# Reshaping a minibinder against an SRPBCC protein

Our target was an SRPBCC domain-containing protein from Sphingobacteriaceae, or possibly one domain of it.

Target sequence: MNRKKENFKTTLTLQAEEKKVYDGLTKSISEWWSEMFEGTAEQPGQTFTIRFGSQVFKTMLVEELLSGKKVVWRVIDALIDLPDLANKTEWINTHMIWDISGTANSTVLQLTHVGLNLDMECYHVCVAGWQSFLYSFEKFVTTGLGTPFRLSDTS

Its binding site combined a helical stretch, target residues 124 to 135, with nearby strands and loops, including those around Phe52 and Phe149. Against it we had a 64-residue minibinder.

Starting binder: SKEELIERLEKLFREQGVSEGQYLYPIEQVRENGDTEPLKGMAAMFSQFLSDEIKAVIEKIINQ

Structure prediction before any mutation:
């Protein structure tokens, strides 16, 4: 029996066109994930970094793009500097596979985060993060307005 | 009441400039489904940005 730790996988059914969903993963990442965004994600070989303040960042290499159908990112650098994590770099060498399919106005988006499984110390906090920002993604592609992380000015 | 705590938490988030990307989904899950797990995860990931007052209200909601 292959009862190994399963990779995090989730599926959204989105009332949006495939192109809008694909553009959200290539052109508009800062509109749903984090406004602390640098780099580009529109061609294979490009890299981008998202940050959540000064203690959390992830840098992705765009490994594969099939327009309107597939996006693959590999995490090439990362830090999740929380006091309760002994290993703060667990995302490095994991990768995300985004599969897009659907009909004219109903797009199915599947995320598989290969390497994000129950063996990872950060699993639960990262899954919670994915849930929140995929909710943001859905709002972005269906309404035009996401809820990305932004560093607040609360001093 | 539970709804009063949720409304207080939302007010605190807005007043203190906590990003909607951090709290919108967690709040909706508590309100719609009674599910506090997303709120627990958000509090853990972003604790450095959350005041003691926010954390206290989150604890009250979780322990309802």

Every structure and binding outcome here was computed, not measured. A script chose the substitutions, making each variant from the running best.

## p.Gly41Glu

Model output for p.Gly41Glu indicated essentially unaltered binding. In the binder's third helix, glycine had only grazed target Val125 and Ala128. Glutamate rested against both and reached His124, but the extra contact earned it no place.

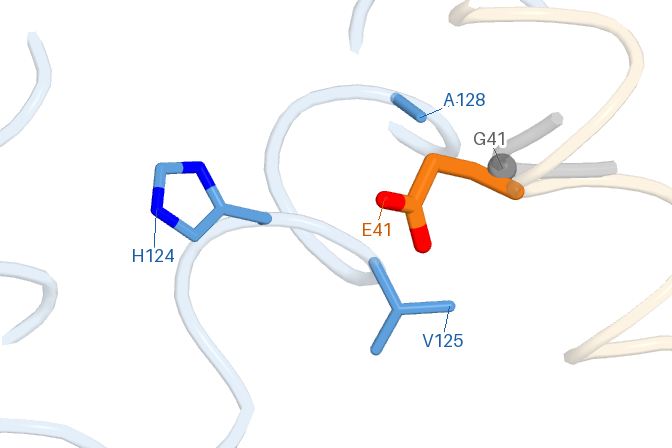
Binder p.Gly41Glu beside target His124, Val125 and Ala128, with the old side chain gray, the new orange and target residues blue. In every panel, a dashed line is a polar contact in that particular model; the text follows the consensus of the predictions, so the two can differ.

## p.Leu24Ile + p.Tyr25Asn + p.Phe49Tyr

So, this variant versus the running best: far weaker predicted binding, with no reliable placement. Binder Leu24 had brushed target Thr147, Tyr25 had lain against Gln131, Ser132 and Tyr135, and Phe49 against Gly53, Phe149 and Leu151. Losing one ring or adding a hydroxyl to another could have hurt, but we could not separate the causes.

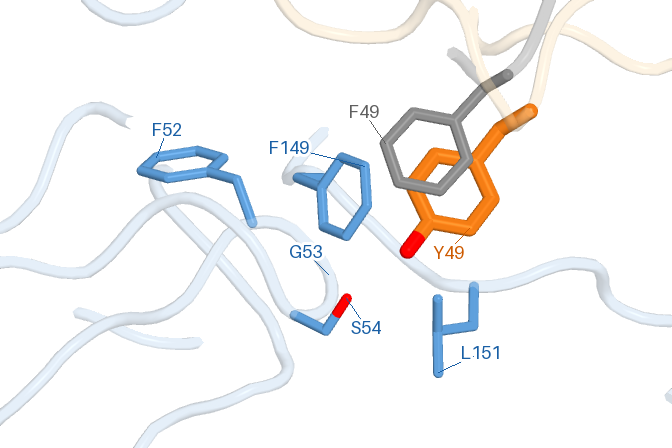
Binder p.Phe49Tyr with target Phe52, Gly53, Ser54, Phe149 and Leu151.

## p.Gly17Glu

Scoring p.Gly17Glu suggested unchanged binding. This binder loop position had skimmed target Ser152 and Thr154, and glutamate only skimmed Ser152, apparently finding no partner for its charge.

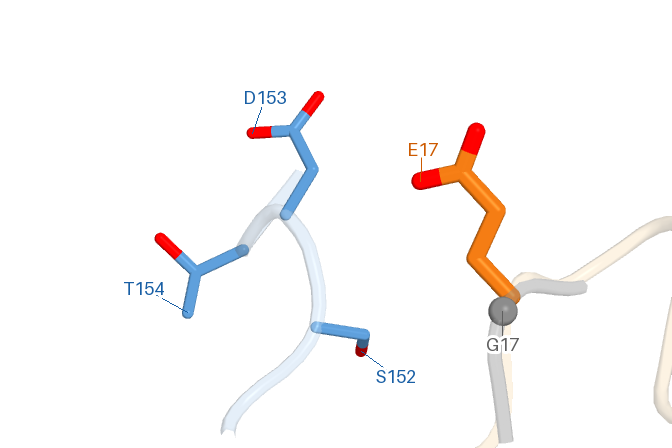
Binder p.Gly17Glu near target Ser152, Asp153 and Thr154.

## p.Leu24Glu

In the binder's second helix, p.Leu24Glu left predicted binding about as it was. Where leucine had brushed target Thr147, glutamate made a hydrogen bond to Tyr135 and a salt bridge with Lys139. However, binder Gln22 left target Phe149, perhaps offsetting the gain. We still had the starting design.

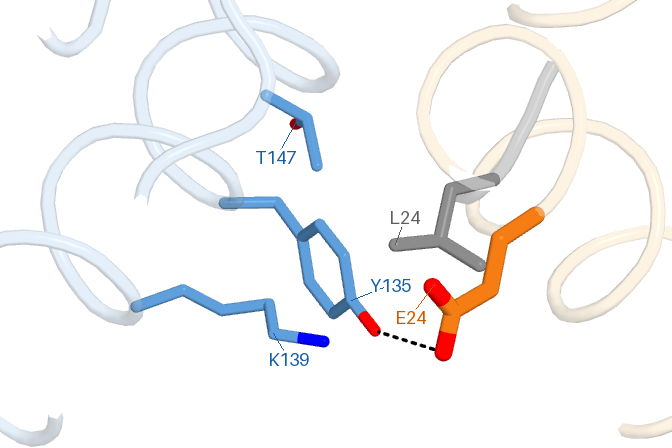
Binder p.Leu24Glu with target Tyr135, Lys139 and Thr147.

## p.Arg14Lys + p.Gly41Glu + p.Ala44Val

Following these substitutions, the binder was expected to bind more tightly, and all three were carried forward. Position 14, in the first helix, made no lasting contact either way. Glu41 again met target His124, Val125 and Ala128, while Val44, like alanine, only grazed Leu82 and Val125. Since Glu41 alone had been neutral, the contacts left the gain unexplained.

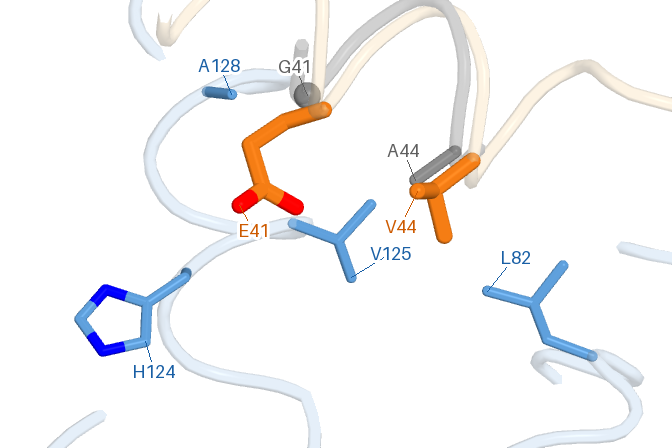
Binder p.Gly41Glu + p.Ala44Val with target Leu82, His124, Val125 and Ala128.

## p.Gln64Asn

The model reported unaltered binding for p.Gln64Asn. Neither amide at the binder's C-terminus held on to the target. Binder Phe46 picked up target Phe133, but the running best stood.

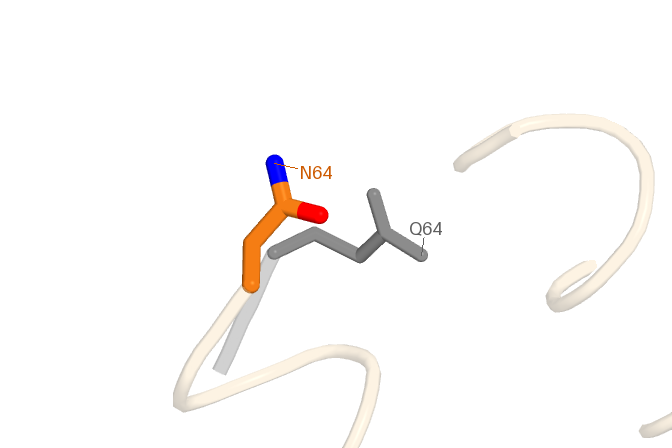
Binder p.Gln64Asn, with no target residue close enough to draw.

## p.Gln48Leu

So, p.Gln48Leu against the running best: weaker predicted binding. In the third helix, glutamine had both touched and hydrogen-bonded to target Gln55. Leucine kept only the touch, and binder Phe46 and Phe49 both lost target Phe149. An amide probably suited this polar neighbor better.

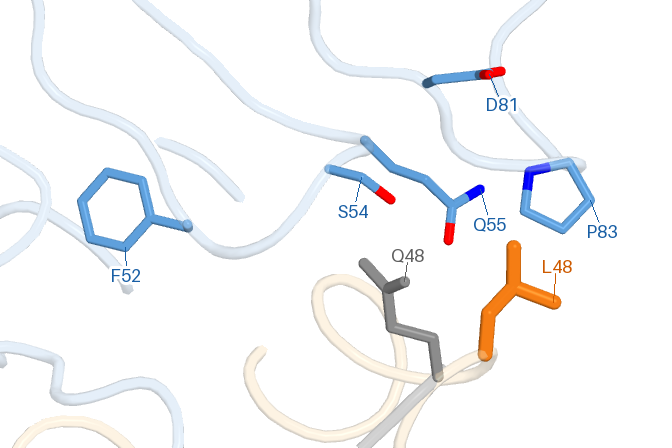
Binder p.Gln48Leu with target Phe52, Ser54, Gln55, Asp81 and Pro83.

## p.Met45Leu

Scoring p.Met45Leu suggested better binding, and it became the running best. From the third helix, methionine had spanned target Ile80, Leu82 and Val125. Leucine kept only Val125, while binder Phe46 traded target Phe149 for Phe133. A shorter, less flexible side chain may have let this helix settle differently, though the contacts offered no clear explanation.

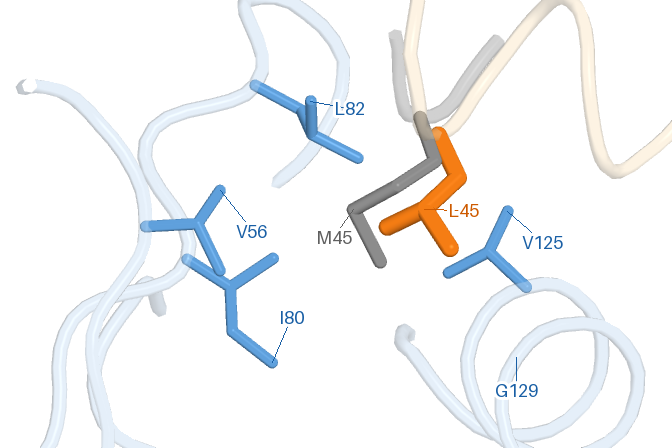
Binder p.Met45Leu with target Val56, Ile80, Leu82, Val125 and Gly129.

## p.Tyr25His + p.Glu41Gln + p.Gln48Val

Spanning two binder helices, this trio greatly weakened predicted binding. His25 kept target Gln131 and Tyr135 but lost Ser132, and binder Glu28 lost its hydrogen bond to Tyr135. Gln41 kept its neighbors and added a hydrogen bond to the target's Val125 backbone, while Val48 still touched Gln55. Binder Phe46 and Phe49 regained target Phe149 and Leu151, respectively. The smaller ring at 25 was a plausible culprit, but was not isolated.

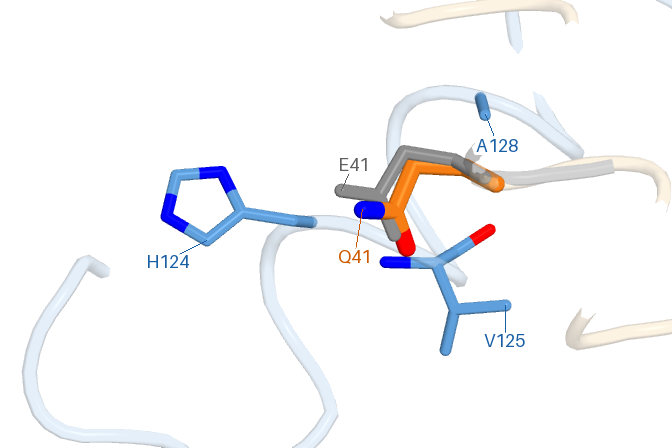
Binder p.Glu41Gln with target His124, Val125 and Ala128.

## p.Gln64Asn

Following p.Gln64Asn, now alongside Leu45, the binder was expected to bind about as tightly as the running best. The terminal residue again had no stable target contact, and glutamine stayed.

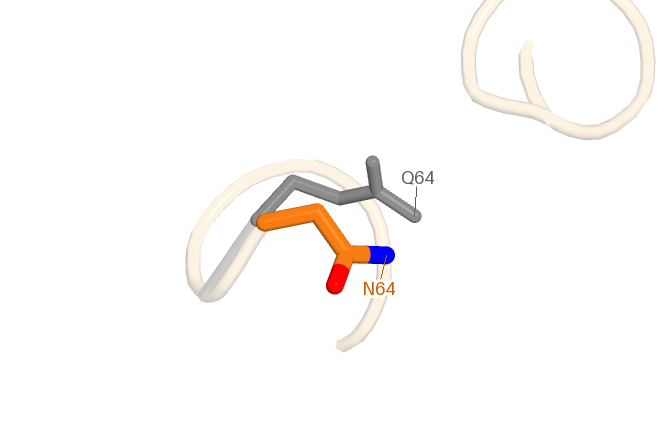
Binder p.Gln64Asn, with no target residue near enough to show.

## p.Ser19Asn + p.Asn33Phe + p.Phe49Glu

Model output here showed severely impaired binding and no trustworthy arrangement. Binder Ser19 had touched target Phe149 and hydrogen-bonded to the backbone of Pro148 and Arg150, while Asn33 had no regular partner. Binder Phe49 had nestled against target Phe52, Gly53 and Phe149. A charge among those rings would probably be costly, although Asn19 could also have disturbed the backbone bonds.

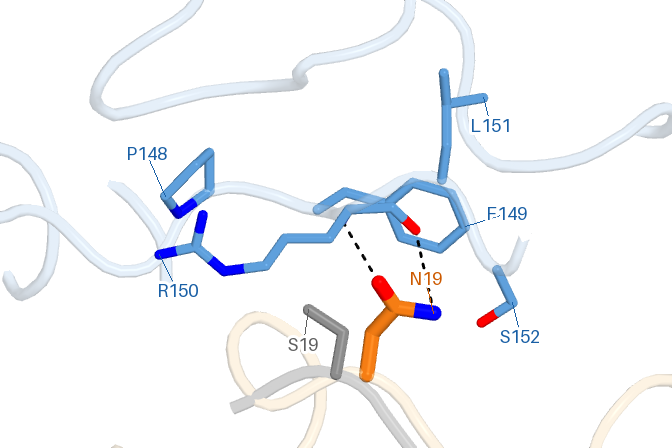
Binder p.Ser19Asn with target Pro148, Phe149, Arg150, Leu151 and Ser152.

## p.Glu20Pro

So, p.Glu20Pro versus the running best: much tighter predicted binding, and we kept it. In the loop before the second helix, glutamate had leaned on target Thr147, whereas proline lay against Asp153.

The changes spread. Binder Gln22 left target Phe149 for Phe133 and made a backbone hydrogen bond to Ser132, and binder Met42 met target Ala128. Binder Ser19 lost its bond to target Pro148, and binder Val44 lost target Val125. Proline restricts the backbone, so it may have held the loop in a better-fitting shape.

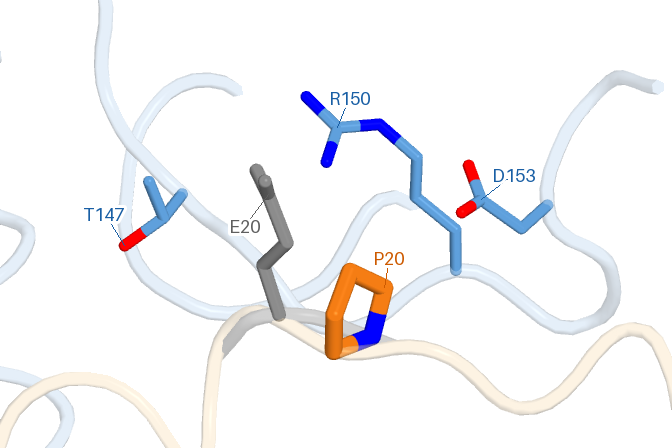
Binder p.Glu20Pro with target Thr147, Arg150 and Asp153.

## p.Gly17Arg

Scoring p.Gly17Arg suggested no real change in binding, so glycine remained. By now it shared a backbone-to-backbone hydrogen bond with target Asp153. Arginine made a backbone hydrogen bond to Ser152 instead. As with glutamate earlier, the charge seemed to add nothing.

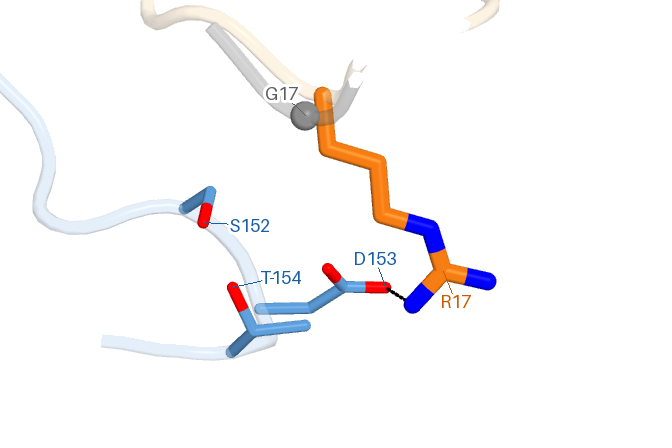
Binder p.Gly17Arg near target Ser152, Asp153 and Thr154.

## p.Leu45Met

A reversion in the third helix, p.Leu45Met left predicted binding roughly as it was. Methionine kept target Val125 and recovered Ile80. Leucine stayed, but its earlier advantage apparently depended on the surrounding design.

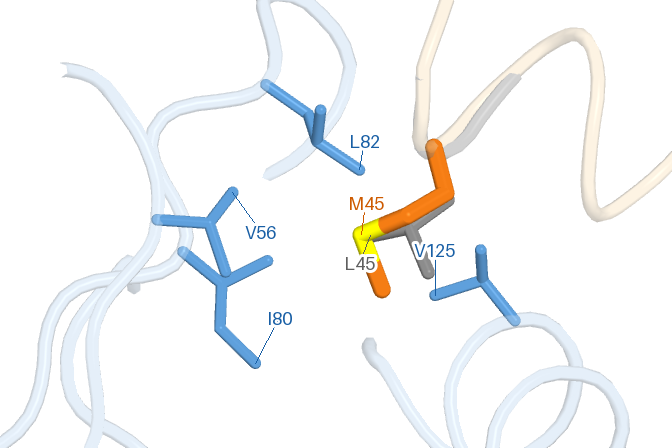
Binder p.Leu45Met with target Val56, Ile80, Leu82 and Val125.

## p.Gly17Lys + p.Glu41Ile + p.Phe46Tyr

Following these substitutions, the binder was expected to bind far less tightly, and could not be placed with confidence. Binder Gly17 had bonded to target Asp153, Glu41 had covered His124, Val125 and Ala128, and Phe46 had sat among Phe52, Phe133 and Phe149. A hydroxyl might fit poorly in that aromatic cluster, though the other substitutions could have contributed.

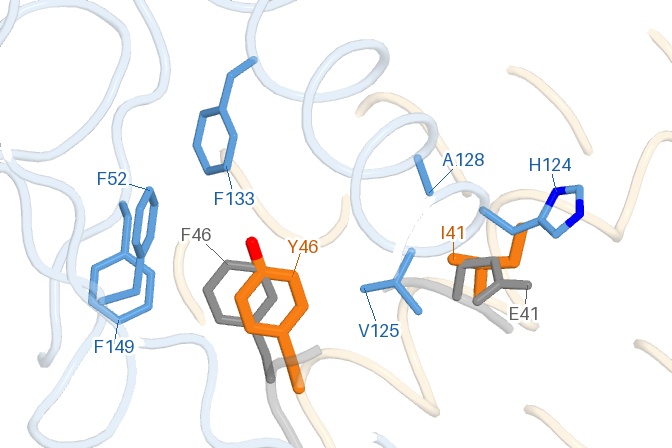
Binder p.Glu41Ile + p.Phe46Tyr with target Phe52, His124, Val125, Ala128, Phe133 and Phe149.

## p.Ser19Arg + p.Gln22Tyr + p.Tyr25Leu

The model indicated sharply impaired binding, without a dependable complex. Binder Ser19 had touched target Phe149 and bonded to the Arg150 backbone, Gln22 had engaged Ser132 and Phe133, and Tyr25 had rested on Gln131 and Tyr135. Crowding at 19 and 22, or losing the ring at 25, could each have been responsible.

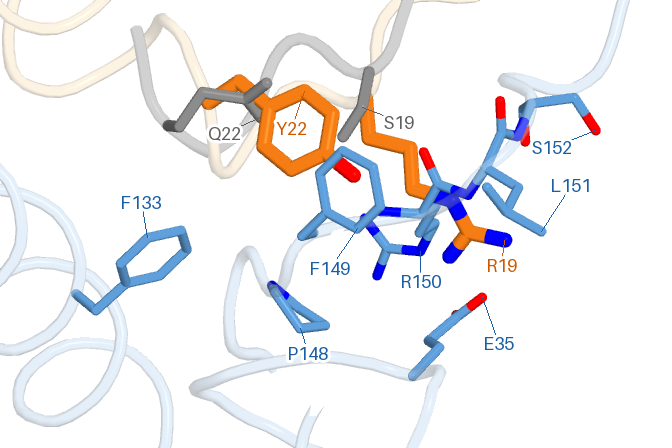
Binder p.Ser19Arg + p.Gln22Tyr, laid onto the earlier design's pose, with target Glu35, Phe133 and Pro148 through Ser152.

## What this target wants

The best design carried p.Arg14Lys + p.Glu20Pro + p.Gly41Glu + p.Ala44Val + p.Met45Leu. It was predicted to bind far better than the start, through a confidently modelled interface.

Final binder: SKEELIERLEKLFKEQGVSPGQYLYPIEQVRENGDTEPLKEMAVLFSQFLSDEIKAVIEKIINQ

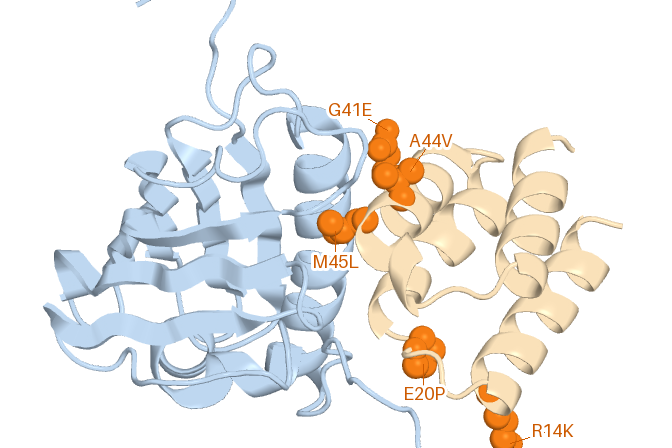
The final complex, target pale blue and binder pale orange, with side chains that differ from the start as orange spheres.

The predictions favored proline at binder position 20, the largest gain from a single substitution, beside a small Ser19 bonding to the target's backbone. They favored binder Phe46 and Phe49 against the target's aromatic patch of Phe52, Phe133 and Phe149. Along the target's helix, binder Gln22 met Ser132 and Phe133, while Tyr25 and Glu28 held Tyr135. Binder Glu41, Met42 and a hydrophobic residue at 45 covered the target stretch from His124 to Gly129, and position 48 preferred glutamine opposite target Gln55.

The predictions argued against leucine at binder position 48 and against replacing Ser19, Tyr25, Phe46 or Phe49, although those four were only ever changed alongside others. Single substitutions at binder positions 17, 24 and 64 made little difference, and added contacts alone, even a salt bridge, did not ensure better predicted binding.